# Tuning a helical minibinder against a Luteococcus protein

The starting design is a 67-residue minibinder that lays its first and third helices against a pyridoxamine 5'-phosphate oxidase family protein from Luteococcus.

Target sequence: MSTESEQKSVDEVVAMLRQQHIAMMTTIDGDAMVSRPMGVQRVDDDATIWFFAVADSDKARQIAADPRTNLAFTDGDQLSVSGTAVIVKDQSVIDELWDTRVAAWMQCESTDPKVALIRVDADSVGYWDTPHAAGTLLEVAKGVLGGHRPQAGKSGVVEV

Starting design: SYAGYKNEEDYKYDKEFVDHFQAMSDAGQLTPDQEALLAKIRAAFENGDDPKKVFAMLGELHDDIYN

Co-folded model of the target and the binder:
């Protein structure tokens, strides 16, 4: 019926995710869902998202018991990543992601047993973007002036 | 201004956490000890103190609240 909006590609939602710094990560705790803010370390081209975490933490135990997770992002653009989390203690991957800021945050060496990664494998990404300046300029160039209201950004869900 | 930060991304990253914890403080969601640490973080962040020390304190506060 309607042809008014285009679905974003995986590449486009990855670009949106790369502009975010804090996710509210939801994990399963028995019969409850619990959330906390997590600093994004990396977003891969397939929308896999990486975080550092303390290996002996509630979130790590929750993920080990039930890997279902959601990542909510709300800085400007809104995104909802539905997927599964895996605890990763592979030292080569830890070292690949490790830098001086991570060292400051964790206050330890990358080889410290408390260091773990959380890898979130995305199944789907819901999104609500902010209208682009280029899109607004195009509307003005088409002579839509005066009573024109800014066009809302795109929204949808991308299966990964 | 990036207040002593190497680049805009690092500044925005820390600012987002500072703003997040300040929102928790405004909502009465922090303990007195967490309030004291946040005050130190905010002072250091706003004064342009060493970003590595700011980020270390953010990690401490995060761990205290969520771990």
């Amino acid at each position: 019926m309607s042809t008014e909006s285009e679905q974003k590609s995986v590449d486009e939602v990855v670009a949106m995710l790369r502009q975010q710094h804090i996710a509210m990560m939801t994990t399963i705790d028995g019969d409850a869902m619990v959330s906390r803010p997590m600093g994004v370390q990396r977003v891969d081209d397939d929308a896999t998202i990486w975080f550092f975490a303390v290996a002996d933490s509630d979130k790590a135990r929750q993920i080990a018991a039930d890997p279902r997770t959601n990542l909510a992002f709300t800085d400007g653009d809104q995104l909802s990543v539905s997927g599964t989390a895996v605890i990763v203690k592979d030292q080569s991957v830890i070292d690949e992601l490790w830098d001086t800021r991570v060292a400051a945050w964790m206050q330890c060496e990358s080889t410290d047993p408390k260091v773990a990664l959380i890898r979130v494998d995305a199944d789907s990404v819901g999104y609500w973007d902010t209208p682009h300046a280029a899109g607004t300029l195009l509307e003005v160039a088409k002579g839509v002036l005066g009573g024109h209201r800014p066009q809302a950004g795109k929204s949808g869900v991308v299966e990964v | 201004s990036y207040a002593g930060y190497k680049n805009e991304e690092d500044y925005k990253y820390d600012k987002e956490f500072v703003d997040h914890f300040q929102a928790m403080s405004d909502a009465g969601q922090l303990t007195p000890d967490q309030e004291a640490l946040l005050a130190k973080i905010r002072a250091a962040f706003e004064n342009g103190d060493d970003p590595k020390k700011v980020f270390a304190m953010l990690g401490e506060l995060h761990d205290d609240i969520y771990n």

On binder helix 1, Y13 and F17 cover the target's G39, while D10 and D14 form salt bridges with its R101. On helix 3, F55, L58 and H62 gather around the target's W105.

All structures and effects described here are computed predictions, not measurements. Each round mutates the running best, initially the starting design.

## Round 1: D14→M + F17→M

There is reason to expect that D14→M + F17→M makes binding much weaker. No reliable pose emerges. The pair removes both a charge partner for target R101 and a ring resting on target I22, G39 and W105, so either loss could be responsible.

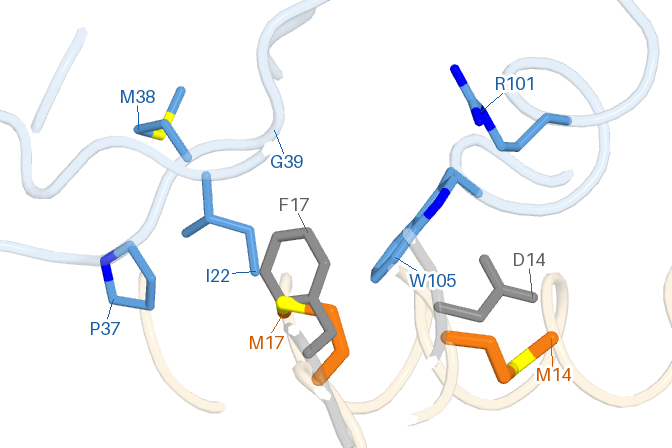
D14→M + F17→M near target I22, G39, R101 and W105, with old side chains gray, new ones orange and target residues blue. In every panel, a dashed line is a polar contact in that particular model; some don't hold up in repeat predictions, and the text doesn't count them.

## Round 2: H62→Y

Predicted affinity after H62→Y is improved. Tyrosine keeps histidine's hydrogen bond to the backbone of target P37 and its contact with target W105, and adds packing against P37. The larger ring plausibly fills this space better while still offering a polar group. This becomes the running best.

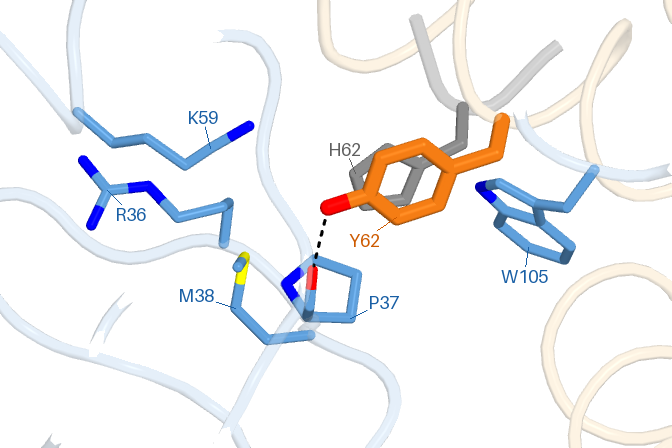
H62→Y beside target P37 and W105.

## Round 3: G59→M

With G59→M, the binder's computed affinity falls sharply. The helix 3 glycine only grazes target W105, and the methionine variant cannot be placed with confidence. There may be no room here for a long side chain.

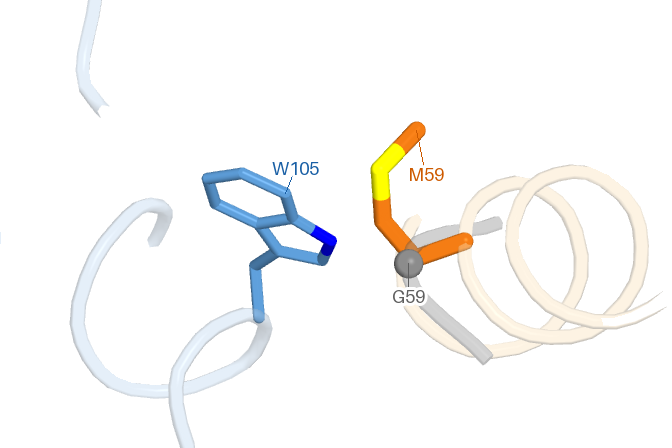
G59→M beside target W105.

## Round 4: Y62→V

Put simply, Y62→V is predicted to make the binder stick far less tightly. No convincing complex forms. Valine lacks the ring and the hydrogen-bonding group that histidine and tyrosine share, suggesting that target P37 and W105 call for one or both.

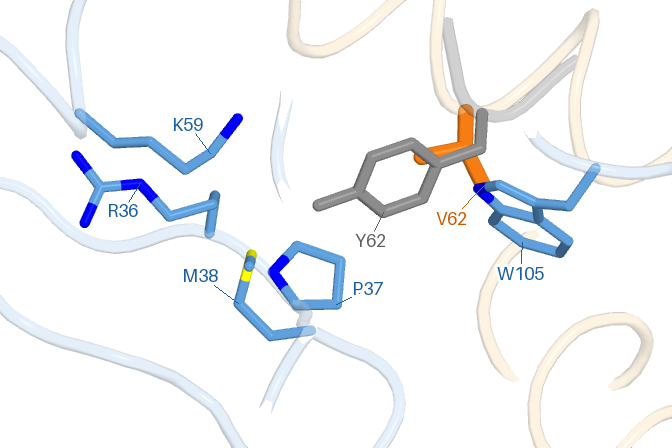
Y62→V beside target P37 and W105.

## Round 5: L58→W

When L58→W is modeled, the complex is greatly destabilized. Leucine rests against target W105, whereas the mutant finds no dependable pose. A second bulky indole may crowd this spot.

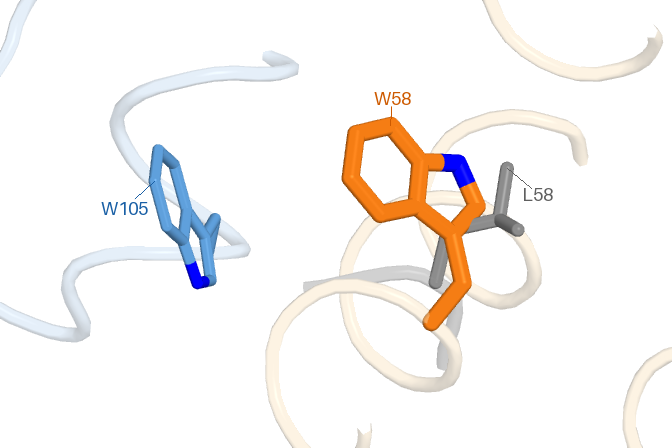
L58→W beside target W105.

## Round 6: F55→T

F55→T probably improves binding, according to the prediction. Phenylalanine lies against target R101 and W105, while threonine touches the target's A104 and W105. Binder Y13 now reaches target R101 and binder F17 reaches target P37, although binder E16 loses backbone hydrogen bonds. The smaller residue may let the helices settle differently, and it is carried forward.

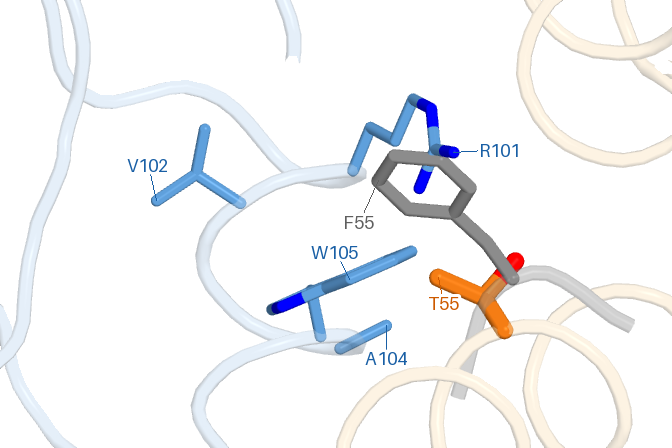
F55→T among target R101, A104 and W105.

## Round 7: E60→L + Y66→I

E60→L + Y66→I is expected to make binding much weaker. On helix 3, leucine still touches target Q107 but cannot reproduce glutamate's hydrogen bond to it. Isoleucine keeps tyrosine's contacts with target R36 and P37. The lost bond is a possible cause, but neither mutation is tested alone.

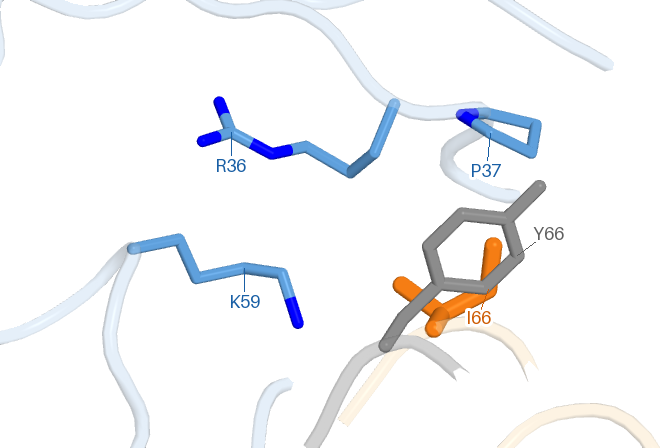
Y66→I beside target R36, P37 and K59.

## Round 8: L58→R

Computed affinity after L58→R is greatly reduced, and the binder's placement becomes uncertain. Arginine can stack on tryptophan, but its length and charge seem ill suited to the space leucine occupies against target W105.

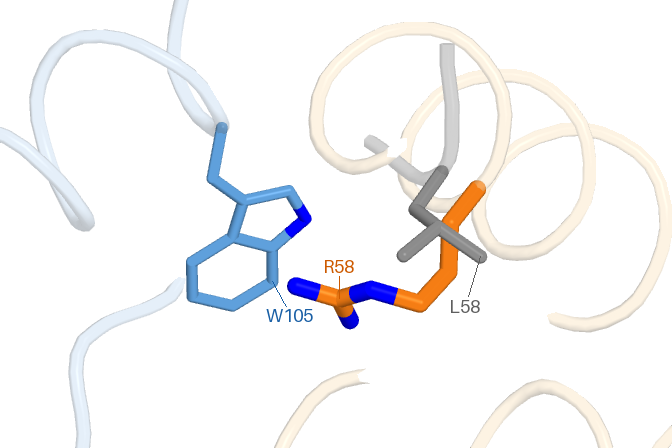
L58→R beside target W105.

## Round 9: E9→K + Y13→L

Helix 1 is modified through E9→K + Y13→L, and predicted affinity rises. Lysine gives up glutamate's hydrogen bond to target H21 and only brushes the surface. Leucine keeps tyrosine's contacts with target G39 and R101, exchanging W105 for H21, and binder F17 gains target M38.

Better nonpolar packing may outweigh the lost bond, though the two effects cannot be separated. Both mutations join the running best.

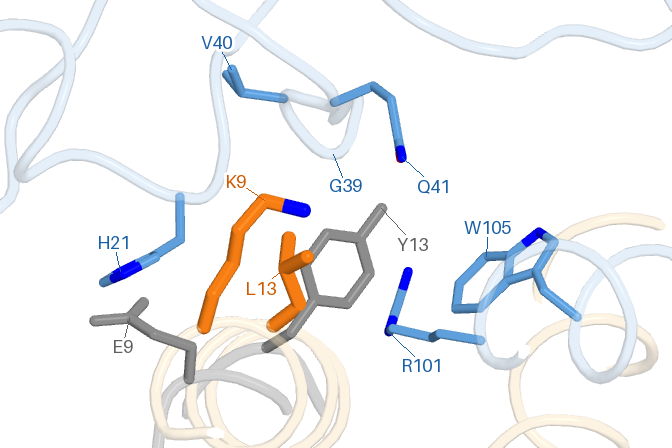
E9→K + Y13→L near target H21, G39, Q41 and R101.

## Round 10: K9→T

In the model, K9→T leaves the binder sticking about as tightly as before. Lysine skims target H21, V40 and Q41, and threonine skims only H21, so neither appears to contribute much. The running best keeps lysine.

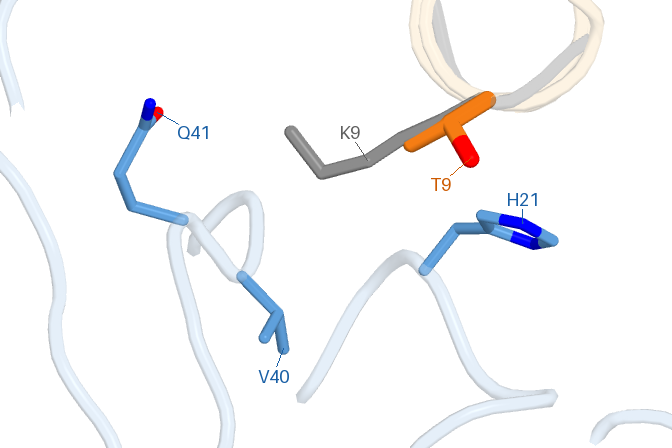
K9→T near target H21, V40 and Q41.

## Round 11: F17→V

Modeling F17→V gives a strongly destabilized complex. Phenylalanine spans target I22, P37, M38, G39 and W105, of which valine reaches only W105. Binder K12, L13 and E16 also lose contacts, suggesting that the ring helps seat helix 1 as well as bridging the target's strands and helix.

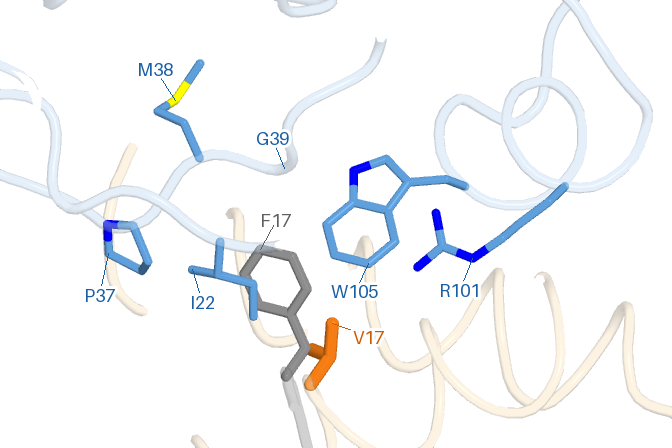
F17→V among target I22, P37, M38, G39 and W105.

## Round 12: L58→V

L58→V probably impairs binding, by the computed result. Both side chains touch target W105, so the contacts alone do not explain the drop. Valine is shorter and less favorable in helices, and either property could matter.

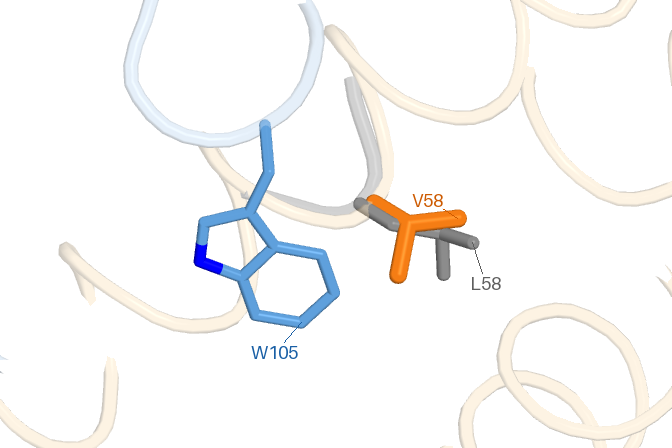
L58→V beside target W105.

## Round 13: E16→L + T55→F

There is reason to expect weaker binding from E16→L + T55→F. Leucine removes a negative charge near target D75 and keeps packing on target H21 and I22, but forfeits the hydrogen bond to H21. Restoring phenylalanine loses the contact with target A104. The decline agrees with round 6, although leucine's share is unknown.

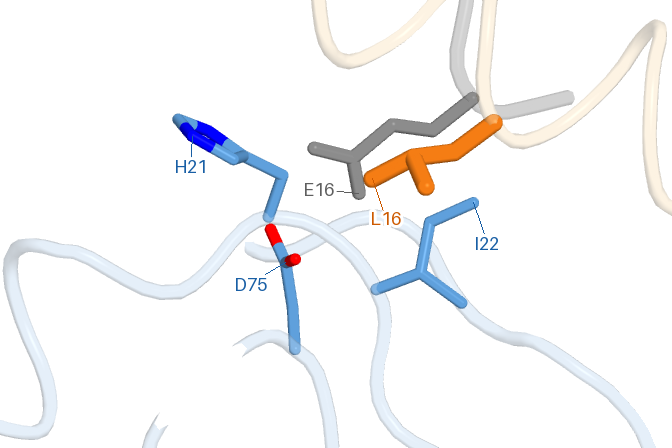
E16→L beside target H21, I22 and D75.

## Round 14: K52→M

Predicted affinity after K52→M is essentially unchanged. Lysine hardly reaches target A104, while methionine lies against both it and target T100. However, binder A56 and E60 lose their hydrogen bonds to target Q107, perhaps canceling the gain. Lysine stays.

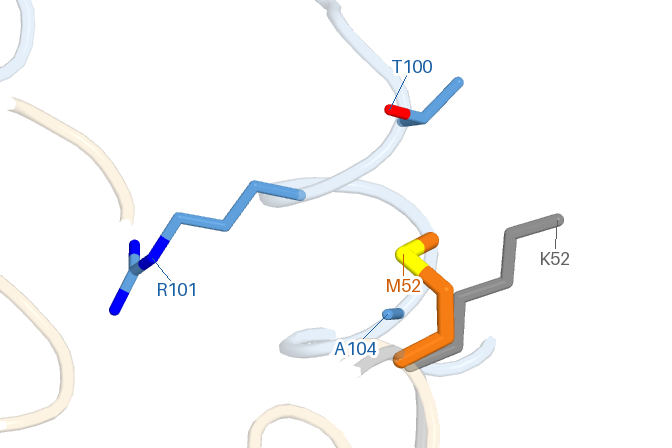
K52→M near target T100, R101 and A104.

## Round 15: D14→S + F17→Y

With D14→S + F17→Y, modeled affinity falls steeply. Serine replaces the salt bridge to target R101 with a hydrogen bond, though binder D10 picks up a bridge to that arginine. Tyrosine bonds to the backbone of target G39 but loses phenylalanine's packing there and on target M38. The new polar contacts apparently compensate poorly, and either mutation could be responsible.

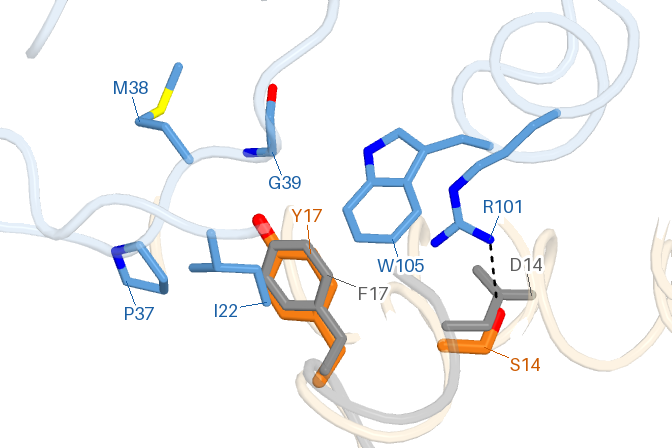
D14→S + F17→Y near target M38, G39, R101 and W105.

## Round 16: F17→M + L58→Y

Put simply, F17→M + L58→Y is predicted to loosen the binder's hold greatly. Of phenylalanine's target partners, methionine retains only P37, while tyrosine touches target W105 as leucine does. The shrunken footprint at position 17 is a plausible cause, but the other replacements of binder L58 also fare poorly.

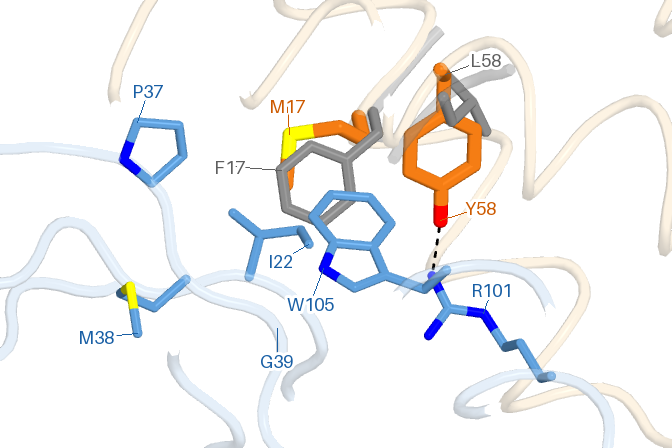
F17→M + L58→Y near target I22, P37 and W105.

## Round 17: T55→I

When T55→I is modeled, the complex is strongly destabilized. Isoleucine touches target R101, A104 and W105, as threonine does in the running best, so local contacts offer no explanation. On helix 1, L13 loses target G39 and F17 loses target M38. Extra bulk may shift the binder, but size cannot be the whole story, since phenylalanine appears less costly.

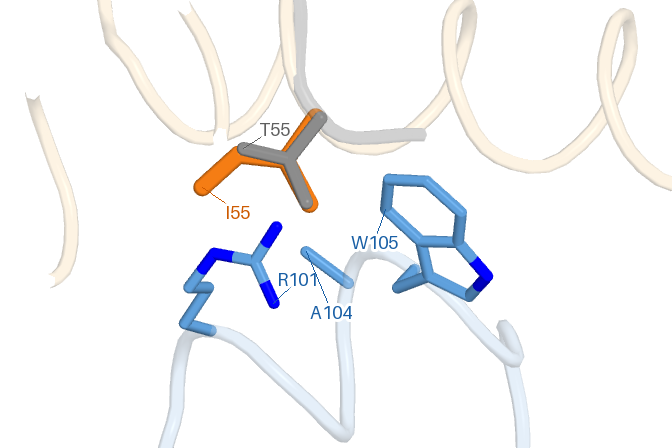
T55→I among target R101, A104 and W105.

## The final design

The overall best design comes from round 9 and carries E9→K + Y13→L + F55→T + H62→Y. It is predicted to bind far better than the start, with a confidently modeled interface.

Final sequence: SYAGYKNEKDYKLDKEFVDHFQAMSDAGQLTPDQEALLAKIRAAFENGDDPKKVTAMLGELYDDIYN

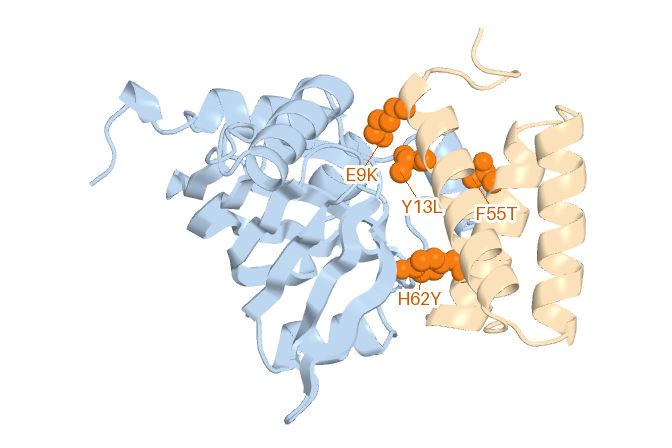
The final complex, with the target pale blue, the binder pale orange and side chains that differ from the start as orange spheres.

## What this target wants

The predictions favor a closely fitted core around target W105 and the strand from P37 to G39. The binder supplies it with phenylalanine at 17, leucine at 58 and a hydrogen-bonding tyrosine at 62, alongside a compact threonine at 55 and glycine at 59. Leucine at 13 also fits, though it is introduced only together with lysine at 9.

Around this core, the favored design pairs binder D14 with target R101, binder E16 with target H21, and binder E60 with target Q107. The evidence for keeping these comes only from double mutations. Binder positions 9 and 52 each tolerate an alternative.

The predictions argue against shrinking the rings at 17 or 62 to valine, replacing L58 with larger, smaller or charged residues, and adding bulk at 55 or 59. They favor side chains that fit the available space over those that are merely more hydrophobic.